Reading a mutant series: what makes a minibinder better against a Flavobacteriaceae SRPBCC domain

The target is the ligand-binding SRPBCC domain-containing protein from Flavobacteriaceae. SRPBCC domains typically fold into a curved sheet wrapped around a long helix, with a cavity for greasy ligands between them.

Target sequence: MTKLQFKTLIHSPINQVFDLSRNIDFHMLSAKQTNEKAIAGRTSGLIQLNETVTWRGKHFGFYIHHQSAISQFNYPYSFTDEMVQGKFIHFKHLHIFKEVTNGTLMTDIVEYDVPYGPIGRIFDYFLLKKHLTRFLKKRNQSLKFYLETNCKVEIKTTT

The binder is a 91-residue minibinder, three helices joined by loops, with acidic tails.

Starting binder sequence: MSDDEEEEEQENEDAALFLLILKKFLQIVFKAYKEYGDLTDEDALEYIARRLRRAIRRLLREGEKNISPENREFFEEMYEDFLDDDEEEEE

The two are predicted to dock like this:
């Protein structure tokens, strides 16, 4: 089992950080390098408890499908998405939000296992873990940048 | 819709690129297993890291015409994240 943990300080109110973290439209906007698309389940807006979304994204040159469900939800302090169907044996992403003096401390805890025994574990050690770490760090920096500098950009629809 | 053929061609090139990397990766892993007998051995892991880093460097040099900007950035970041590999570059 592989575990990733990230802590990100975001100078924005906890409710805004929580809601953007579960915003399907923002994820698609910010994940350009993988060209993430929500293709089934809830495909826009703010994902909620017991809802699913099926992501199609490019990883290692291939489009991969990954269906997630929100299995735990405690607004605005935490939520968990878990893989329902995809390429992992299991995949769980716990999102934790804590109010701090100058904003919100967002903690991401990701746990997963890969198939194919020792070959899968070597692939994880050299390639997959590095890829996921960069993918998630870029996601977190995008959230931080948007919330701290451009909270009004591109979310307005005009007539 | 006029862009569908160009996008499909780029997707095919991306897939071929990653299949080449996966083939090299599996060859390196197989050789490491034959040499060390145990893929958890520190020497086996160092062998894999050095050979994979060298393979990625060669890919970045030789595949410049066939690599999308997004994939080039990905492999460049991977190359920088690996263990230091100062072995000779191959032509």
């Amino acid at each position: 089992m592989t575990k990733l943990q990230f802590k990100t300080l975001i100078h924005s109110p906890i409710n805004q950080v929580f809601d953007l973290s579960r915003n399907i439209d923002f994820h698609m906007l910010s994940a350009k390098q993988t060209n993430e698309k929500a293709i089934a389940g809830r495909t826009s807006g703010l994902i909620q408890l017991n809802e699913t979304v099926t992501w199609r994204g490019k990883h290692f040159g291939f489009y991969i499908h990954h269906q997630s469900a929100i299995s735990q939800f405690n607004y605005p302090y935490s939520f968990t998405d878990e893989m329902v169907q995809g390429k992992f044996i299991h995949f769980k992403h716990l999102h934790i939000f804590k109010e701090v003096t100058n904003g919100t401390l967002m903690t991401d805890i990701v746990e997963y296992d890969v198939p194919y025994g020792p070959i899968g574990r070597i692939f994880d050690y050299f390639l997959l873990k590095k890829h996921l770490t960069r993918f998630l760090k870029k996601r977190n920096q995008s959230l931080k940048f948007y919330l701290e500098t451009n909270c009004k950009v591109e979310i307005k629809t005009t007539t | 819709m006029s862009d569908d053929e160009e996008e499909e061609e780029q997707e095919n090139e991306d897939a071929a690129l990653f299949l080449l990397i996966l083939k090299k990766f599996l060859q390196i892993v197989f050789k490491a297993y034959k040499e060390y007998g145990d893929l958890t051995d520190e020497d086996a892991l160092e062998y894999i890291a050095r050979r994979l880093r060298r393979a990625i460097r060669r890919l970045l040099r030789e595949g410049e015409k066939n690599i999308s900007p997004e994939n080039r950035e990905f492999f460049e970041e991977m190359y920088e994240d690996f263990l230091d590999d100062d072995e000779e570059e191959e032509e």

The site on the target has two parts. One is helical: P118, I119, R121, I122, F123, Y125, F126, L127, K130, H131, R134 and K138, with Q33 from another helix. The other is the strand and loop stretch R56, K58, H59, F60, G61, F62 and Y63. So the surface mixes exposed aromatic and aliphatic side chains with a good deal of positive charge.

All the structures and binding outcomes here are computed from predicted models, and none has been measured. The starting binder has no reliably predicted placement on the target, so its contacts can't be read. Each mutant below is compared with the parent sequence, meaning the best design up to that point.

The first mutant carries V29E, in helix 1 of the binder. The substitution is computed to be unfavorable, so the parent sequence stays as it is. Valine is small and greasy, while glutamate is longer and negatively charged. Neither version gives a placement firm enough to show what residue 29 does, so the contacts can't explain the drop.

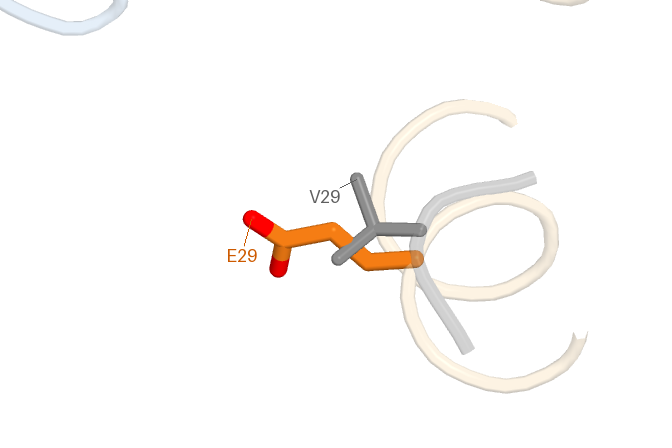
Close-up of V29E, with the old binder laid onto the new pose, the old side chain gray and the new one orange; target residues are blue in these close-ups, but none is near enough to be drawn here. The close-ups each come from a single predicted structure, whose polar contacts are dashed; the text follows the consensus of the predictions, so the two can differ.

Next is T40E, in the loop between helices 1 and 2. Computed binding goes up, and E40 is carried into the parent sequence. T40 has no readable contact, because the earlier placement is unreliable. E40 forms a salt bridge with the target's R121. A likely reason for the gain is that a negative side chain suits a positive one, where neutral threonine has no charge to offer.

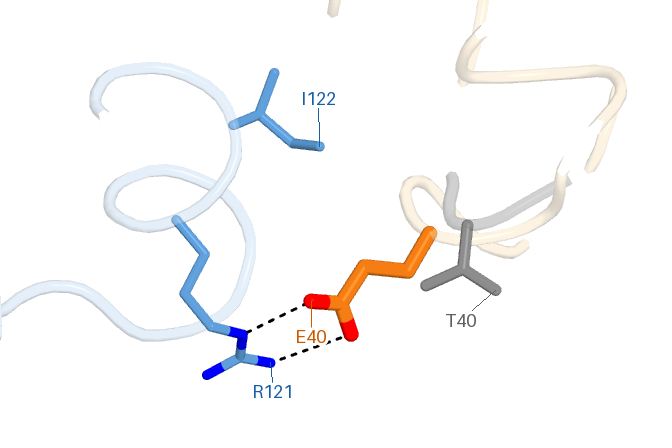
Close-up of T40E, with target residues R121 and I122.

The neighboring loop position is changed by L39Y. This one is predicted to destabilize the complex, and L39 is kept. In the parent sequence, L39 rests against the target's I122, one greasy side chain on another. With Y39 the predicted placement is no longer dependable, so no replacement contact can be named. Perhaps the larger, partly polar tyrosine fits less well beside I122.

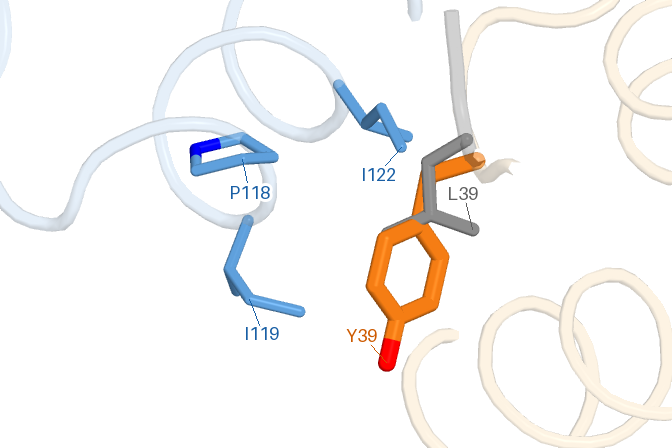
Close-up of L39Y, with target residues P118, I119 and I122.

E70L is in helix 3. The substitution is computed to be unfavorable and is dropped. E70 lies against the target's Q33, and its backbone hydrogen-bonds to R134. L70 keeps the Q33 contact but loses the bond to R134. Since that bond comes from the backbone rather than the glutamate side chain, the contacts only partly account for the result. Losing a negative charge near R134 and K138 may also matter.

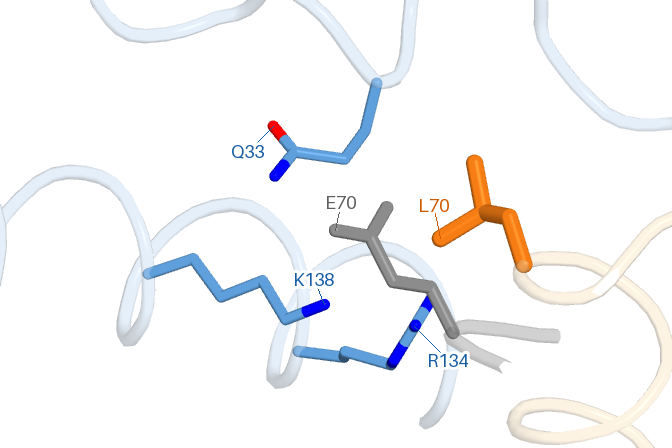
Close-up of E70L, with target residues Q33, R134 and K138.

In helix 1, F18Q replaces an aromatic side chain with a polar one. Computed binding goes down sharply, and F18 stays. F18 sits against the target's F60 and G61, while the Q18 mutant has no trustworthy placement at all. Glutamine is probably a poor stand-in here because it lacks the aromatic, water-avoiding surface that suits F60.

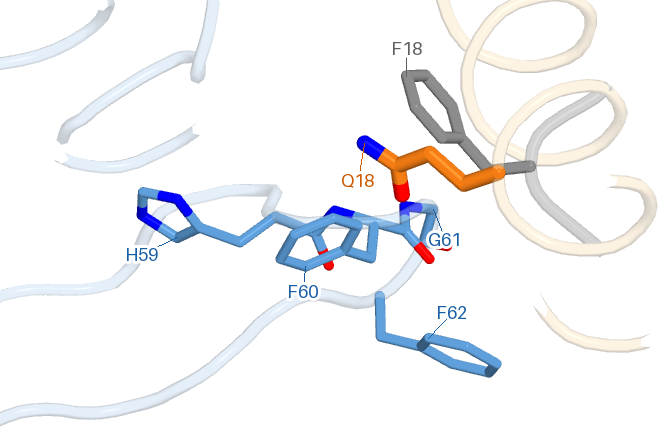
Close-up of F18Q, with the variant laid onto the earlier design's pose, and target residues H59, F60, G61 and F62.

F25Y, also in helix 1, is a gentler change: it adds one hydroxyl to the ring. Even so, it is predicted to destabilize the complex, and the parent sequence is unchanged. F25 nestles among the target's I122, F123, F126 and L127. Y25 gains hydrogen bonds to the backbone of I119 and F123 but keeps only I122 and F123 as packing partners. Elsewhere, the binder's I48 now meets I122 and L52 meets L127. The new bonds don't seem to make up for placing a polar group in such a greasy patch.

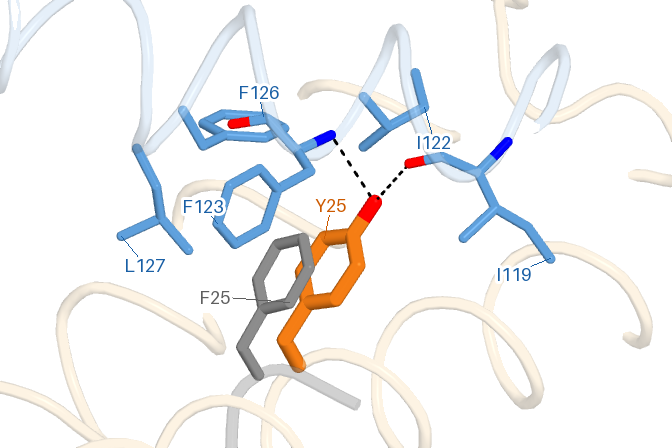
Close-up of F25Y, with target residues I119, I122, F123, F126 and L127.

The same kind of swap in helix 3 is F74Y. Here computed binding goes up by a large margin, and Y74 joins the parent sequence. F74 already leans on the target's H131 and R134; Y74 keeps both and adds a hydrogen bond to H131. The binder's E77 also comes to rest on R134, while F82 loses its contact with F126. The likely benefit is that this neighborhood is polar, so the hydroxyl finds a partner while the ring is retained.

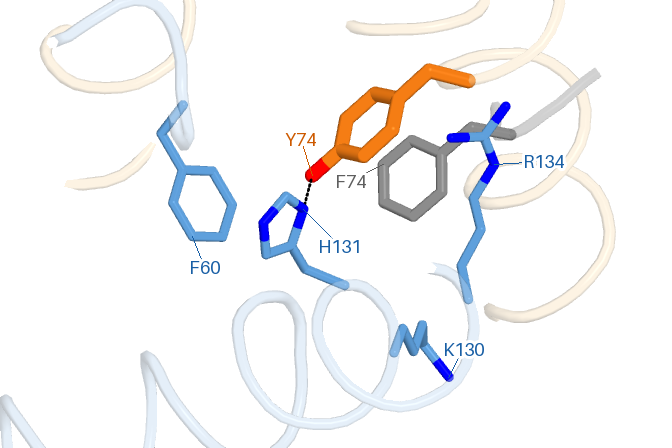
Close-up of F74Y, with target residues F60, K130, H131 and R134.

L19F enlarges a greasy side chain in helix 1. The substitution is computed to be strongly unfavorable, and L19 remains. L19 packs against the target's F62, whereas F19 makes only a marginal contact with it. The binder's F82 regains F126, but Y74 loses its hydrogen bond to H131. Greasiness alone is evidently not enough; the extra bulk of phenylalanine may be hard to accommodate.

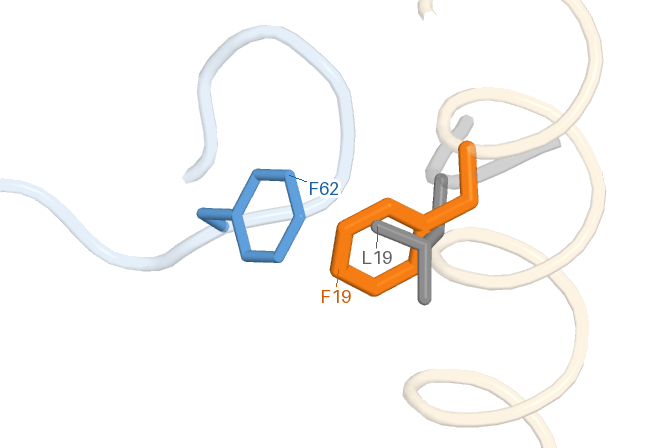
Close-up of L19F, with target residue F62.

L45S, in helix 2, goes the other way, to something small and polar. It is predicted to destabilize the complex badly, so L45 is retained. L45 covers the target's F126, and the S45 mutant has no dependable placement. Serine probably has too little greasy surface to offer an aromatic partner.

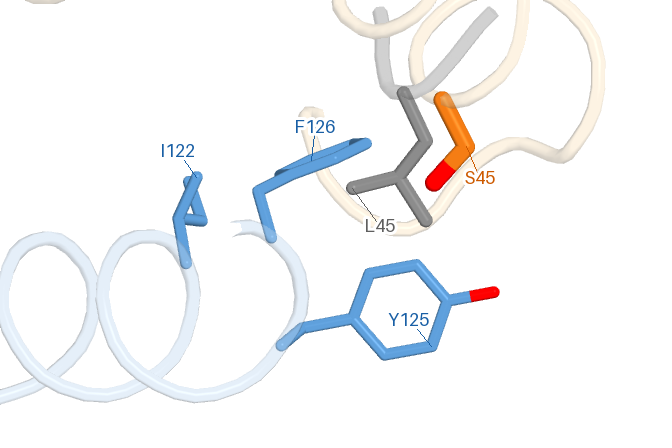
Close-up of L45S, with target residues I122, Y125 and F126.

A49L, one turn further along helix 2, adds greasy bulk. Computed binding falls a long way, and A49 is kept. Both A49 and L49 touch the target's F126, so the local contact survives. The losses are elsewhere: E11's hydrogen bond to Y63, D14's salt bridge with K58 and Y74's packing on H131. Perhaps the larger side chain leaves too little room here and disturbs the rest of the interface.

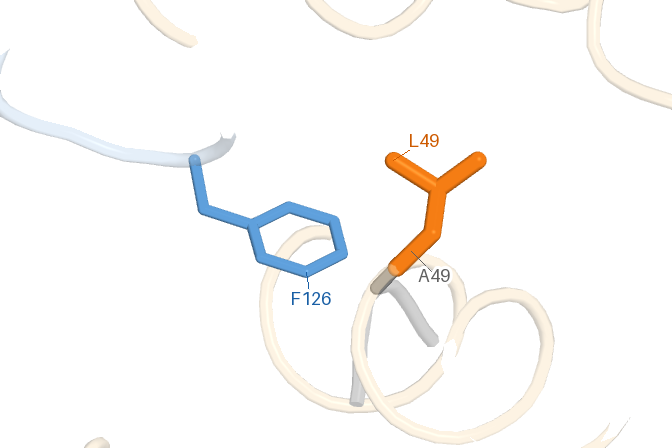
Close-up of A49L, with target residue F126.

D14E lengthens an acidic side chain in helix 1 by one carbon. The substitution is computed to be unfavorable, and D14 stays. D14 pairs with the target's K58. E14 keeps that salt bridge, packs on K58 and G61, and adds a hydrogen bond to the G61 backbone. F18 picks up F62 and F123 but loses G61, M78 gains F60, and Y74 loses H131 entirely. The local contacts look richer, so they don't explain the drop; the loss at Y74 may contribute.

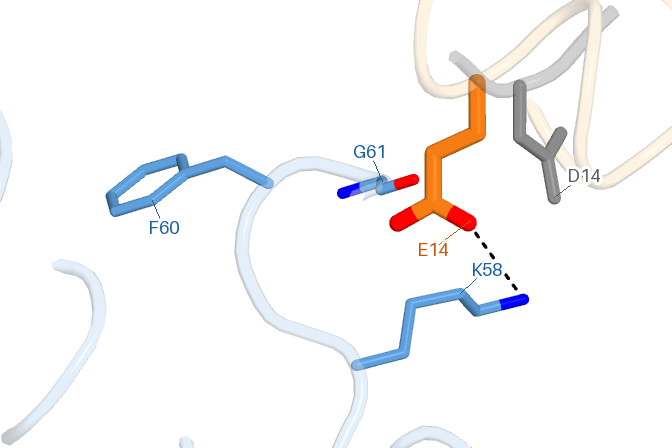
Close-up of D14E, with target residues K58, F60 and G61.

E11I exchanges an acid in helix 1 for a greasy, branched side chain. It is predicted to destabilize the complex by a wide margin, and E11 remains. E11 both packs on the target's Y63 and hydrogen-bonds to it; I11 retains only the packing. Isoleucine's side chain cannot form that hydrogen bond, which is a plausible source of the loss.

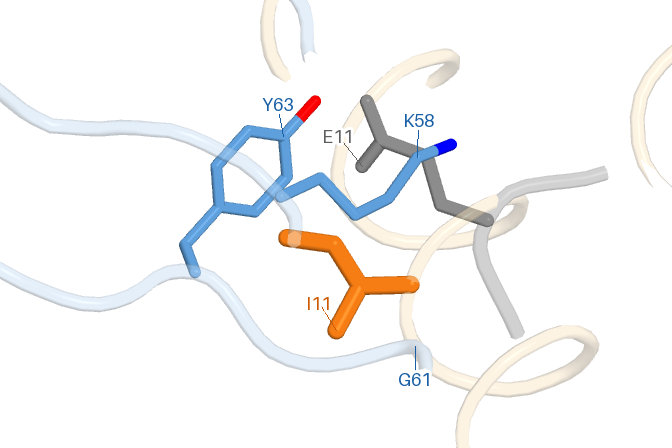
Close-up of E11I, with target residues K58, G61 and Y63.

E77D, in helix 3, keeps the charge but shortens the side chain. Computed binding goes down heavily, and E77 is kept. E77 packs on the target's R134 and forms a salt bridge with it. D77 loses both and only grazes K130. Y74 trades its H131 hydrogen bond for one to the L127 backbone, and F82 meets F126. Aspartate is probably too short to hold the arginine.

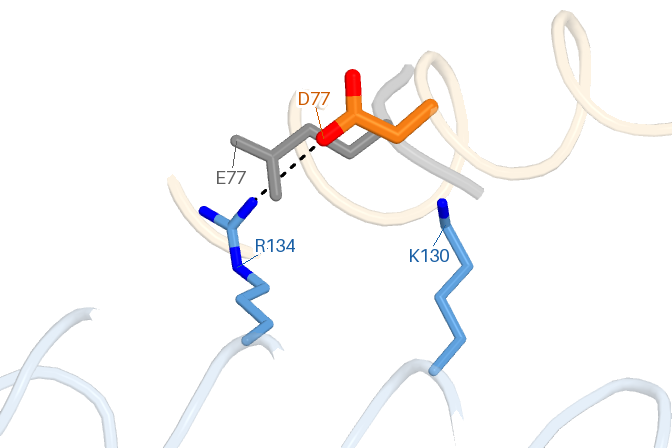
Close-up of E77D, with target residues K130 and R134.

E73L, also in helix 3, removes an acid. The substitution is computed to be unfavorable, so the parent sequence holds. E73 has only a fleeting contact with the target's K138, and L73 has no lasting contact at all. E77 also stops packing on R134. A negative charge near positive residues may help even without a firm contact, though the evidence for that is thin.

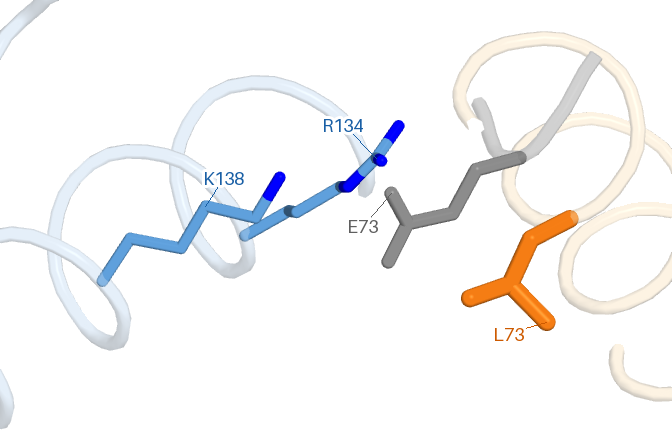
Close-up of E73L, with target residues R134 and K138.

M78F puts a rigid aromatic ring in place of a flexible side chain in helix 3. It is predicted to destabilize the complex strongly, and M78 stays. M78 lies at the edge of contact with the target's L127, while F78 packs on K130, and E11's backbone gains a hydrogen bond to K58. On contacts alone this looks like a gain, so they leave the result unexplained.

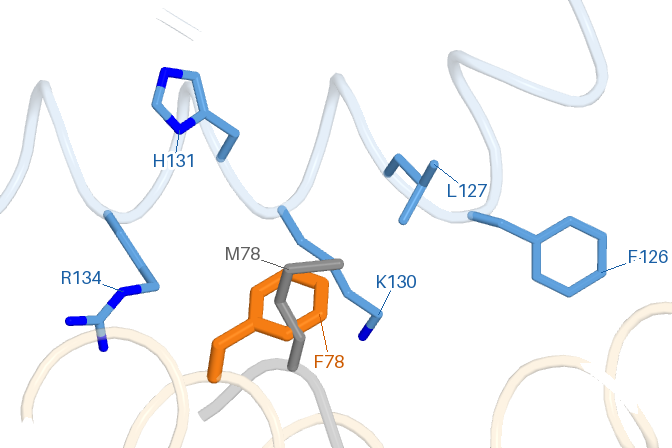
Close-up of M78F, with target residues F126, L127, K130, H131 and R134.

D14S returns to position 14 with a small, neutral, polar side chain. Computed binding goes up, and S14 enters the parent sequence. The salt bridge between D14 and K58 gives way to hydrogen bonds from S14 to K58 and to the G61 backbone. The whole pose shifts as well: E11 swaps its hydrogen bond to Y63 for a salt bridge with R56, F18 reaches F62, and L45 reaches Y125, while L19 loses F62 and F25 loses L127. Serine's small size may permit the new arrangement, but its own share of the gain can't be separated from the shift.

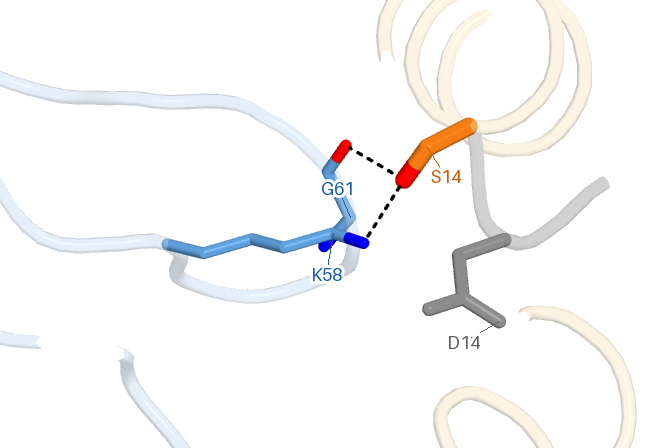
Close-up of D14S, with target residues K58 and G61.

That makes the best design the starting binder plus T40E, F74Y and D14S. It is computed to be far more favorable than the start, and its placement is now predicted with confidence.

Best binder sequence: MSDDEEEEEQENESAALFLLILKKFLQIVFKAYKEYGDLEDEDALEYIARRLRRAIRRLLREGEKNISPENREYFEEMYEDFLDDDEEEEE

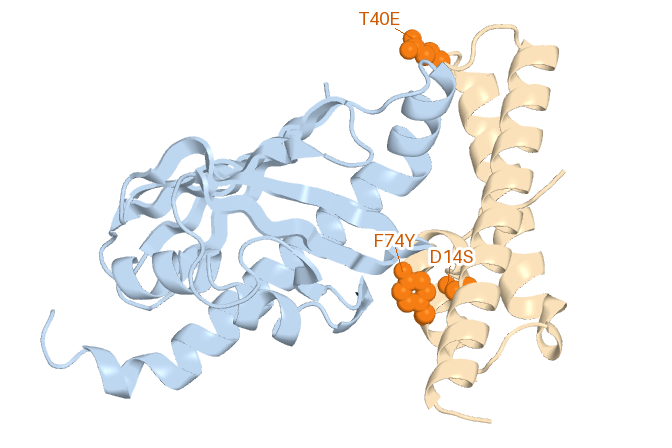
The whole final complex, with the target pale blue, the binder pale orange and the side chains that differ from the start shown as orange spheres.

What do the predictions say this target wants? First, greasy side chains of the right size along its aromatic surface. They favor phenylalanine at 18, against F60, G61 and F62, and at 25, against I122 and F123, where even an added hydroxyl is unfavorable. They favor leucine at 39, 45 and 19, although L19 no longer touches F62 in the final pose. Position 49, facing F126, is best left as small alanine.

Second, acids where the target is positive. E40 pairs with R121 and E11 with R56, while E77 reaches K138 in the final pose, having paired with R134 before. Length matters at 77, where aspartate fares much worse. Glutamate is also favored over leucine at 70 and 73, for less certain reasons.

Third, polar groups that find partners. Y74 is favored over phenylalanine, though its bonds move from H131 to the backbone of K58, F60 and G61 in the final pose. At 14, serine does better than aspartate, and aspartate better than glutamate, so a salt bridge to K58 is not the deciding factor.

What to avoid, on these predictions, is polar side chains in the greasy patch, extra bulk at 19 and 49, phenylalanine at 78, and judging a substitution by its local contacts alone. Several mutants here gain contacts and still come out worse.